Mutating a minibinder against a bacterial acyl-CoA thioesterase

The starting design is a 63-residue minibinder that rests its first and third helices against a mostly helical patch of the target, a bacterial acyl-CoA thioesterase. Every structure and every effect on binding described here comes from computer prediction, and none has been measured.

Target sequence: MFQFIRERQIGWGDLDSAGIVYYPRYYEWIDTTNHFMFDAIGLNHKMLLHCRHLQFPLVESRCTYIKPGRYMDKIRIISEIEEIGRKTITLKTRIVLAEDHSLLAEGMEKRICIDASDPEHLKAQDIPEDILTMLREKQMDCDKNIR

Starting binder: RPRPKPSMSPESKANYVALRLVNAKSREEARDYIDQAAEVAKEDPEAVREALGWAARYLLENR

Backbone model:
């Protein structure tokens, strides 16, 4: 299973008045990490929109908070493709402490394939076969590497 | 090198090869995908012209 991993350190500006991570930061980290994952797969969002007239906007996002993140914590944001549907892609993200991989938060994003060729009439469509093939090949890469 | 599936339509094959081309990390890799596009063009030259067109525009805009 392909995983995209992003590292960062929790800074002062990430905290709320209680001195722990301000919860919208988790959503921003998840979304940005998934954008970078799409780029790493070869499905850059800018290319999809401008060259293929496709968008993959969110139809659902969730985050569950397990342990608070604190000042100076080093974290890993680990995203993977959970499910590939006919029109949708479900992404799973775990945010863990780098030190011991204890879970701070976990989230999901569900994105839907939108035909953006007419910006006045955005419409859901099936994920094109070439894009499905790209996505499925990345799911299988981790299986080949794990042996 | 990854290749389009034989069961794909010529349009899907052309777009798949173009996706690989815009993400190629070396001249050798890019050349291999251009060769694949030439094979697809035997089936449908118009589909390849369209796919390479958008791929070229993307590469030029993102230099």
């Amino acid at each position: 299973m392909f995983q995209f991993i992003r590292e960062r350190q929790i800074g002062w500006g990430d905290l709320d008045s209680a001195g722990i991570v301000y919860y919208p930061r988790y959503y921003e980290w998840i979304d940005t990490t998934n954008h970078f994952m799409f780029d790493a797969i070869g499905l850059n969002h800018k290319m999809l929109l401008h060259c293929r007239h496709l968008q993959f906007p969110l139809v659902e996002s969730r985050c569950t908070y397990i342990k608070p993140g604190r000042y100076m914590d080093k974290i890993r944001i680990i995203s993977e493709i959970e499910e590939i549907g006919r029109k949708t892609i479900t992404l799973k993200t775990r945010i863990v402490l780098a030190e011991d991989h204890s879970l701070l938060a976990e989230g999901m994003e569900k994105r839907i394939c939108i035909d953006a060729s007419d910006p006045e009439h955005l419409k859901a469509q099936d994920i094109p076969e070439d894009i499905l093939t790209m996505l499925r090949e990345k799911q299988m890469d981790c299986d080949k590497n794990i042996r | 090198r990854p290749r389009p599936k034989p069961s794909m339509s010529p349009e899907s094959k052309a777009n798949y090869v173009a996706l690989r081309l815009v993400n190629a990390k070396s001249r050798e890799e890019a050349r291999d995908y251009i060769d694949q596009a030439a094979e697809v063009a035997k089936e449908d030259p118009e589909a390849v012209r369209e796919a390479l067109g958008w791929a070229a525009r993307y590469l030029l805009e993102n230099r």

On binder helix 1, Leu19 sits among the target's Leu43, Met47, Asp130 and Met134. Binder Tyr16 lies along target Asp130, Thr133, Met134 and Glu137 and hydrogen bonds to that glutamate, which also forms a salt bridge with binder Arg20. Binder Asn15 rests against target Arg52 and Asp130, and binder Asn23 hydrogen bonds to the backbone of target Gly42.

On binder helix 3, Trp54 and Tyr58 cover the target's Met47 and Cys51, with Trp54 also reaching Arg52. From the binder's loops, Met8 leans on target Glu129 and Thr133, and Asn62 hydrogen bonds to target Lys46. Each mutant is built on the running best and compared with it, and mutation names always refer to the binder.

Mutant 1. Combining p.Tyr16Gln and p.Leu19Lys likely makes the binder much looser than the running best, here the starting design. No reliable bound arrangement emerges, so there are no new contacts to inspect. Glutamine gives up the ring that lay along target Thr133 and Met134, while lysine brings a charge to the spot between target Leu43, Met47 and Met134. Burying a charge among greasy side chains is usually costly, but either mutation could be responsible. Both are dropped.

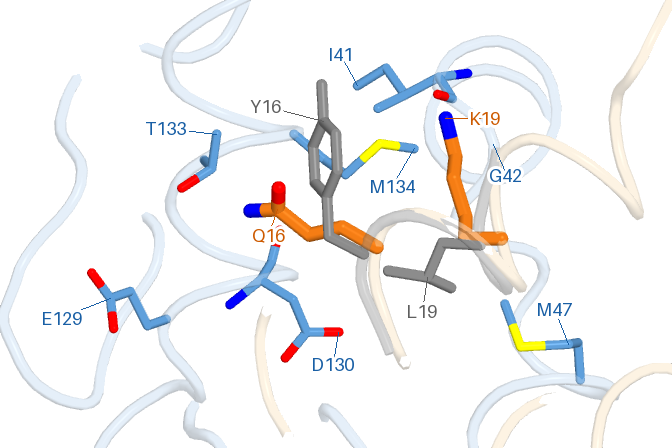
p.Leu19Lys and p.Tyr16Gln laid onto the earlier design's pose near target Met47, Asp130, Thr133 and Met134, with old side chains gray, new ones orange and target residues blue. Throughout, dashed lines are the polar contacts of just the one model drawn; the text goes by what most predictions agree on, which may be fewer bonds.

Mutant 2. After p.Arg20Lys and p.Ala56Gly, the modelled interface with the target is plausibly more stable. Binder Lys20 keeps the salt bridge that arginine made with target Glu137 and also settles against target Met134. Lysine can do both because its charged tip sits on a flexible hydrocarbon stem. Position 56, on binder helix 3, has no lasting contact with the target as alanine or glycine. The lysine is thus the more obvious explanation, though it is never tested alone. Both mutations enter the running best.

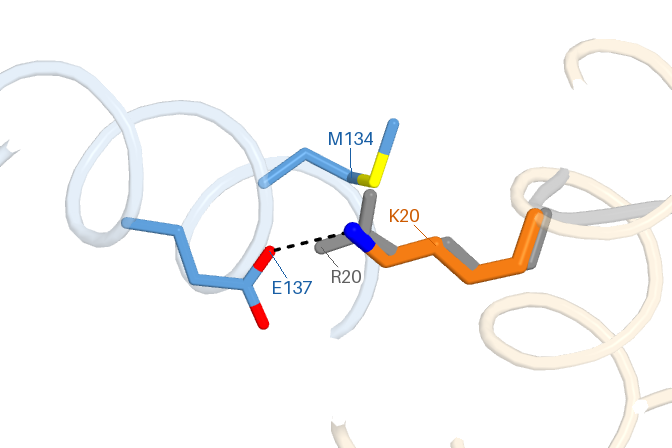
p.Arg20Lys with target Met134 and Glu137.

Mutant 3. According to the prediction, the p.Leu19Val variant binds the target far worse than the running best. Valine still touches target Met47 and Met134 but loses leucine's contacts with target Leu43 and Asp130. This single mutation shows that being hydrophobic is not enough at this spot on helix 1. Valine is a carbon shorter and branches next to the backbone, so it probably leaves the site underfilled, and it is also less comfortable in a helix. Leu19 stays.

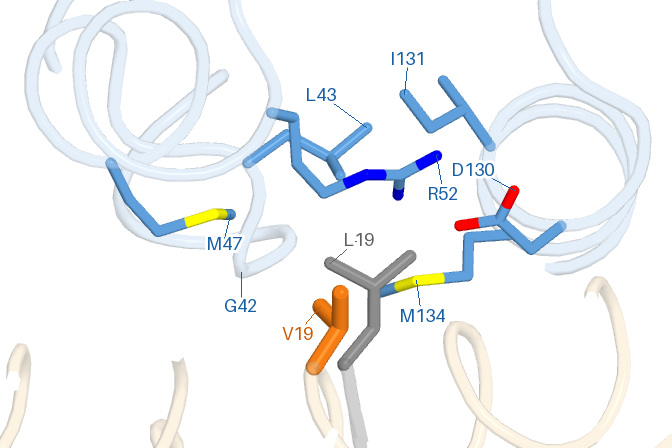
p.Leu19Val among target Leu43, Met47, Asp130 and Met134.

Mutant 4. After p.Met8Lys, the predicted affinity for the target is lower. In the running best, this loop methionine lies against target Glu129, Asp130 and Thr133, whereas lysine only grazes Thr133. With acidic residues so close you might expect a salt bridge, but none appears. The charged side chain may prefer water to the surface that methionine covered, giving up packing for nothing in return. Met8 is kept.

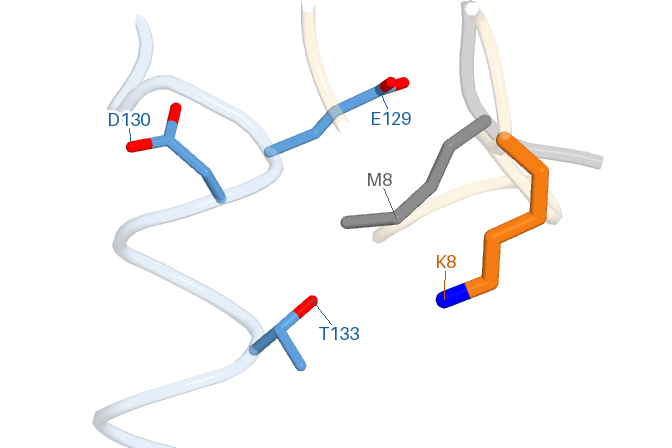
p.Met8Lys beside target Glu129, Asp130 and Thr133.

Mutant 5. Assuming the binder acquires p.Ser12Gly and p.Tyr58His, the complex with the target is expected to be about as stable as before. Position 12, on helix 1, only brushes target Glu129 and Asp130 with either residue. Histidine at 58 covers target Met47 and Cys51 as tyrosine did, so a smaller ring seems able to serve there. Elsewhere, binder Ser9 gains side-chain and backbone hydrogen bonding to target Glu129, while binder Asn62 loses its bond to target Lys46. These shifts may cancel out, and neither mutation is carried forward.

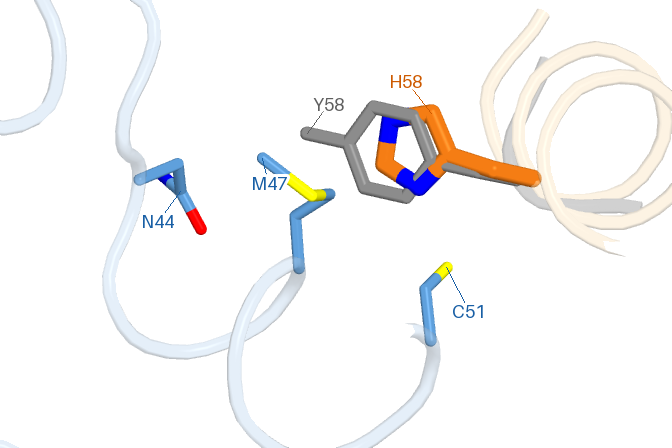
p.Tyr58His next to target Asn44, Met47 and Cys51.

Mutant 6. The pair p.Met8His and p.Leu19Phe likely gives a much looser binder than the running best. The prediction cannot place this mutant on the target with any confidence. Phenylalanine keeps position 19 hydrophobic, but its broad, rigid ring may not fit where leucine nestled between target Leu43, Met47 and Met134. Histidine meanwhile replaces the pliable methionine beside target Glu129 and Thr133. Both positions have already proved sensitive on their own, so the loss cannot be pinned on either. The running best is unchanged.

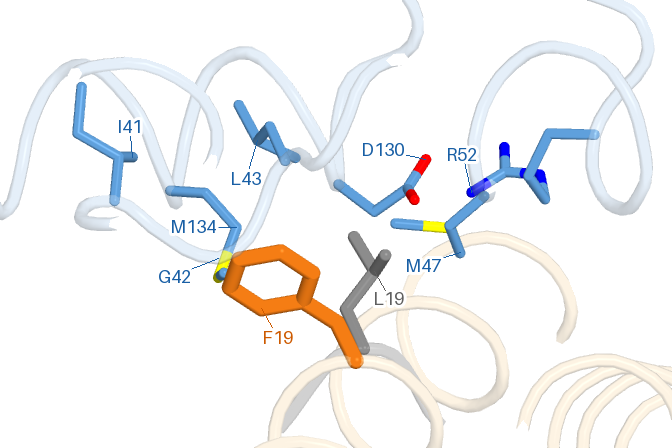
p.Leu19Phe laid onto the earlier design's pose, near target Leu43, Met47, Arg52 and Met134.

Mutant 7. The computed interface after p.Asn15Arg is plausibly as stable as before. Like asparagine, arginine at this helix 1 position rests against target Arg52 and Asp130, but it brings its own positive charge close to that of Arg52. Binder Pro2 also picks up contact with target Glu137, and binder Leu19 loses touch with target Leu43. Having an acidic neighbor as well as a basic one may soften the repulsion. With no net gain, Asn15 remains.

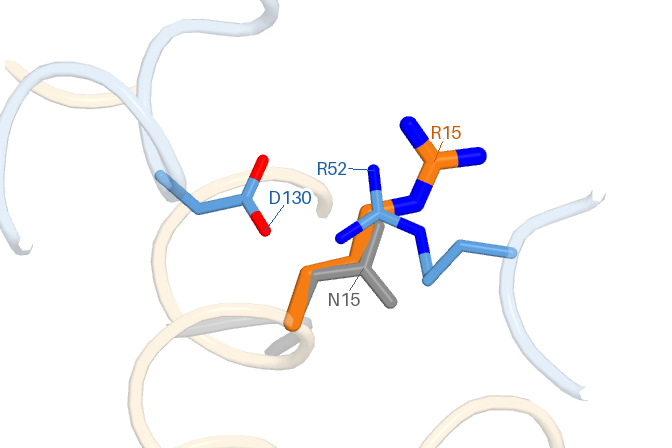
p.Asn15Arg with target Arg52 and Asp130.

Mutant 8. According to the prediction, the variant with p.Arg1Gly and p.Asp35Arg binds about as well as the running best. Position 1 is the binder's N-terminal residue and position 35 is on helix 2, and neither holds a contact with the target before or after. Removing one charge and reversing another probably matters little when both lie outside the interface. Neither mutation is kept.

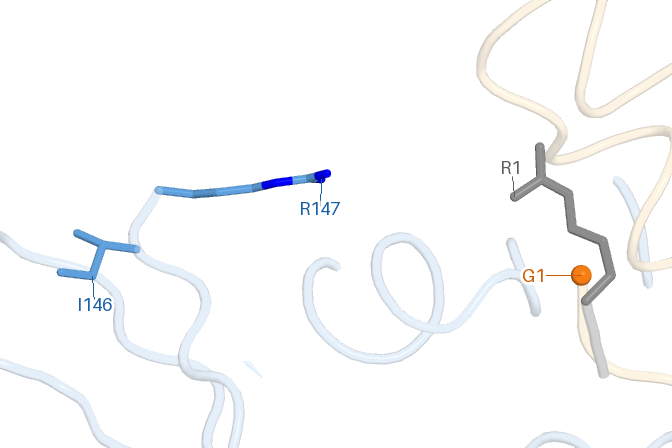
p.Arg1Gly with target Ile146 and Arg147.

Mutant 9. After p.Pro2Ser and p.Met8Thr, the modelled affinity is lower. Binder Pro2 only skimmed target Glu137, and serine makes no regular contact at all. Threonine at 8 touches target Glu129 and hydrogen bonds to it, but no longer reaches target Asp130 or Thr133. An exposed hydrogen bond competes with water and may be poor payment for methionine's packing. That reading fits the lysine result, although the serine could share the blame. Both mutations are discarded.

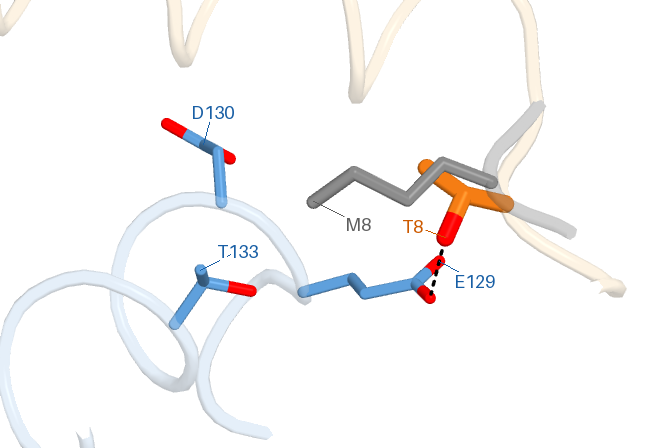
p.Met8Thr beside target Glu129, Asp130 and Thr133.

Mutant 10. If the binder acquires p.Tyr16Phe, the complex is predicted to be less stable. Phenylalanine still lies along target Asp130, Thr133 and Met134, but both the hydrogen bond and the packing with target Glu137 are gone. Binder Pro2 comes up against that glutamate, which evidently does not compensate. Since the two side chains differ only by a hydroxyl, this is good evidence that tyrosine's link to Glu137 contributes in the model. Tyr16 stays.

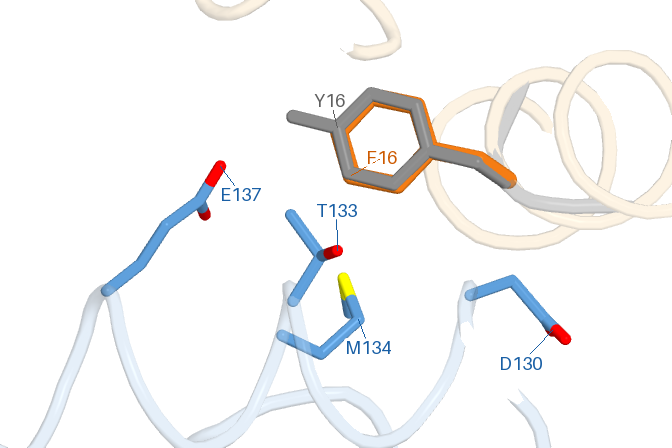
p.Tyr16Phe along target Asp130, Thr133, Met134 and Glu137.

Mutant 11. Relative to the running best, p.Tyr58Trp likely makes the binder tighter. Tryptophan keeps tyrosine's contacts with target Met47 and Cys51 and extends to target Asn44 and Lys46, while binder Pro2 again settles against target Glu137. The larger double ring probably helps by covering more of the target from the end of helix 3. Histidine and tyrosine both stopped short of that extra surface. This single mutation joins the running best.

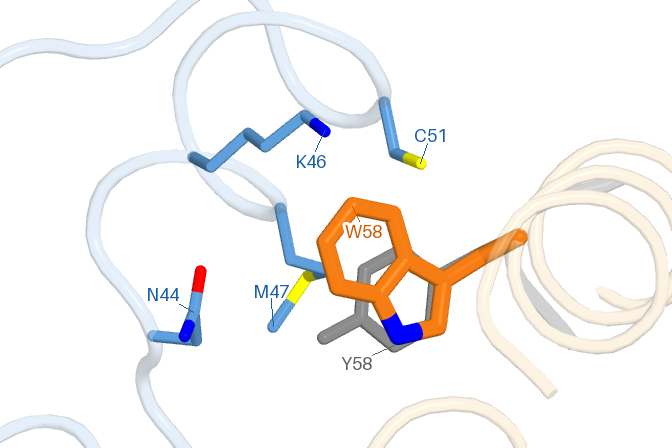
p.Tyr58Trp against target Asn44, Lys46, Met47 and Cys51.

Mutant 12. With p.Lys20Gln and p.Trp58Leu, the predicted interface is plausibly far less stable. No dependable docked structure comes out, so the explanation rests on what is removed. Neutral glutamine cannot form binder Lys20's salt bridge with target Glu137, and leucine lacks the broad face that tryptophan spread over target Asn44, Lys46, Met47 and Cys51. Both binding helices are altered at once, and their shares cannot be separated. Lys20 and Trp58 are retained.

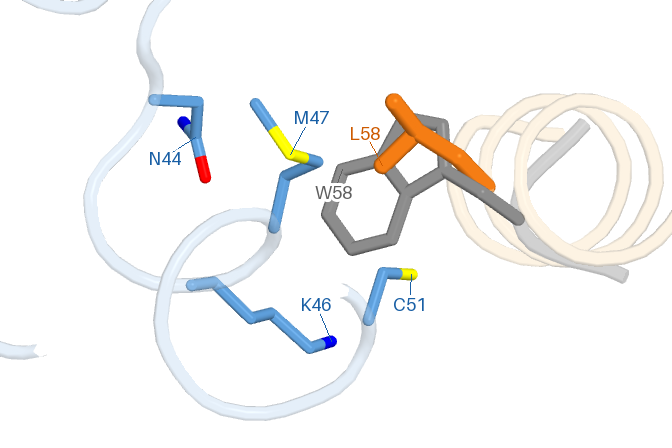
p.Trp58Leu near target Asn44, Lys46, Met47 and Cys51.

Mutant 13. According to the prediction, the p.Ile34Leu variant binds essentially no differently from the running best. This position on binder helix 2 makes no sustained contact with the target as either residue. Exchanging one hydrophobic side chain for its isomer presumably leaves the binding face undisturbed. Ile34 stays.

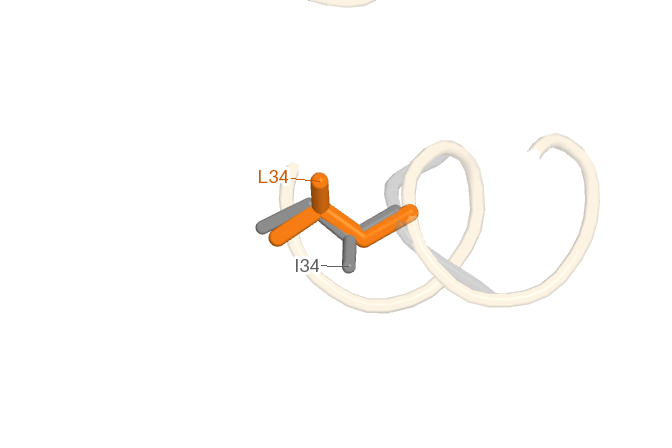
p.Ile34Leu, with no target residue close enough to be drawn.

Mutant 14. After p.Leu19Pro and p.Trp58Tyr, the computed affinity is much lower, and the mutant finds no convincing position on the target. Going back to tyrosine presumably gives up the reach to target Asn44 and Lys46, but earlier designs docked with tyrosine there. That makes proline the stronger suspect. It cannot match leucine's reach toward target Leu43, Met47 and Met134, and its missing backbone NH may kink binder helix 1. Neither mutation is adopted.

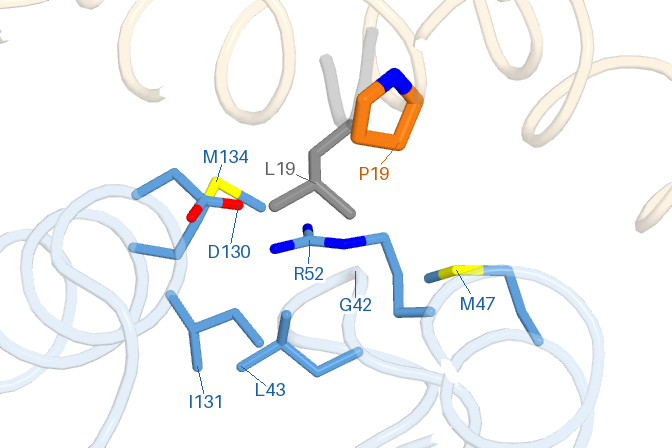
p.Leu19Pro laid onto the earlier design's pose, near target Leu43, Met47, Asp130 and Met134.

Mutant 15. Assuming the binder acquires p.Tyr16Glu and p.Leu19Gln, the complex is expected to be far less stable. The binding arrangement is too uncertain to read contacts from. Glutamate would replace a ring with a negative charge near target Asp130 and Glu137, inviting repulsion. Glutamine is close to leucine in size but would put a polar amide against target Leu43, Met47 and Met134. Either could be damaging, and both are dropped.

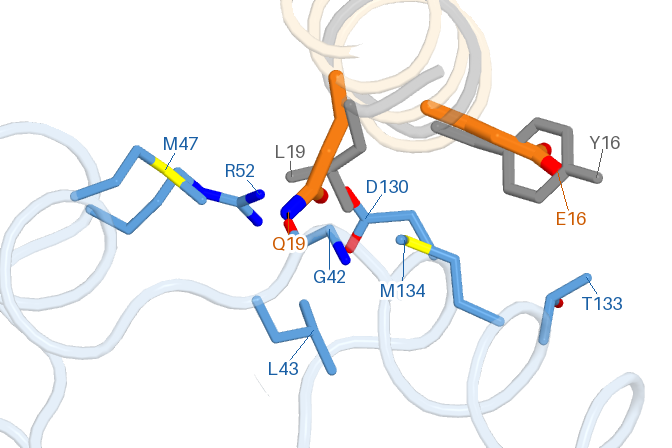
p.Leu19Gln and p.Tyr16Glu near target Leu43, Met47, Asp130, Thr133 and Met134.

Mutant 16. Together, p.Val17Ile and p.Leu60Arg likely make the binder tighter than the running best. Neither position 17 on helix 1 nor position 60 on helix 3 has a stable contact with the target, before or after, so the contacts do not explain the gain. An indirect effect on the binder's own fold or surface charge is possible, but that is a guess, and neither mutation is tested separately. Both are carried forward.

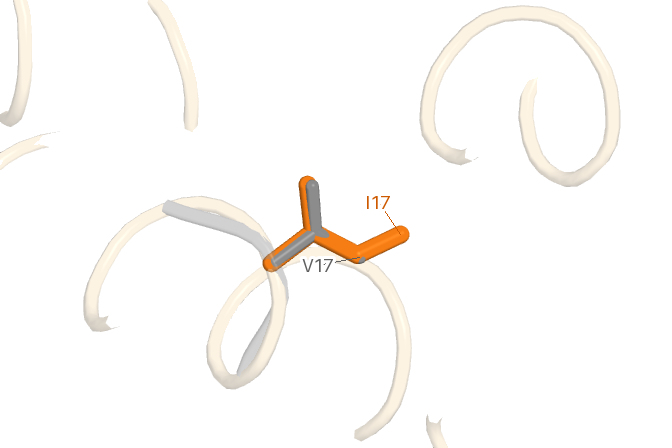
p.Val17Ile, with no target residue near enough to show.

Mutant 17. The modelled interface after p.Met8Trp is plausibly less stable. In the running best, binder Met8 now rests only on target Glu129, and tryptophan spreads across Glu129, Asp130 and Thr133. However, binder Pro2 loses its contact with target Glu137, and binder Asn15 loses its contact with target Asp130. The bulky ring may win its own contacts by nudging other parts of the binder away. Met8 is kept.

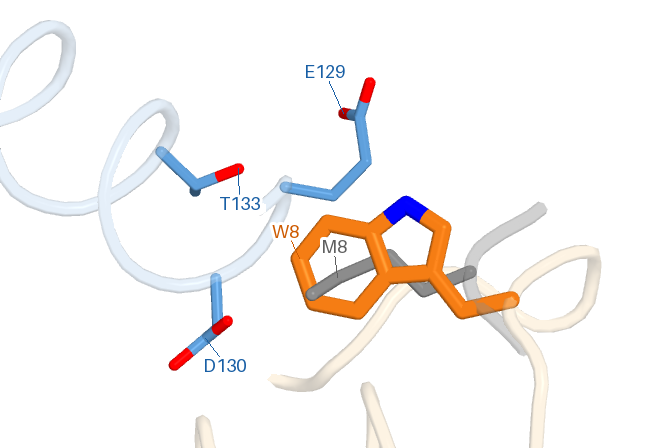
p.Met8Trp beside target Glu129, Asp130 and Thr133.

The best design overall is mutant 16, which carries p.Val17Ile, p.Arg20Lys, p.Ala56Gly, p.Tyr58Trp and p.Leu60Arg. It is predicted to bind far better than the starting design, and its interface is modelled with confidence, although binder Lys5 sits near the like charge of target Arg136.

Final binder: RPRPKPSMSPESKANYIALKLVNAKSREEARDYIDQAAEVAKEDPEAVREALGWAGRWLRENR

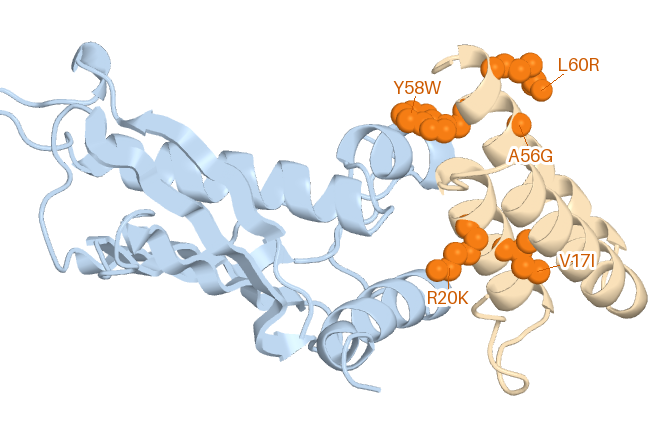
The whole final complex, with the target pale blue, the binder pale orange and side chains that differ from the start as orange spheres.

For this target, the predictions favor hydrophobic cover over its Leu43, Met47, Cys51 and Met134, with polar partners for its Glu137. Binder position 19 wants leucine: valine alone is a large predicted loss, as is every pair that puts a charged, polar, aromatic or proline residue there. Position 16 wants tyrosine, with a ring for packing and a hydroxyl for target Glu137. A positive side chain at 20 pairs with the same glutamate, and lysine also touches target Met134. Position 58 does best with tryptophan's large aromatic face. Binder Trp54 and Asn23 keep their contacts in the final design but are never varied.

At binder position 8, the predictions favor flexible, uncharged methionine over charged, short polar or bulky replacements. The changes tried on helix 2 make little difference. Avoid shrinking the side chain at 19 or making it polar, removing the hydroxyl at 16, and assuming that an added hydrogen bond or a bigger ring will help without checking what the rest of the interface gives up.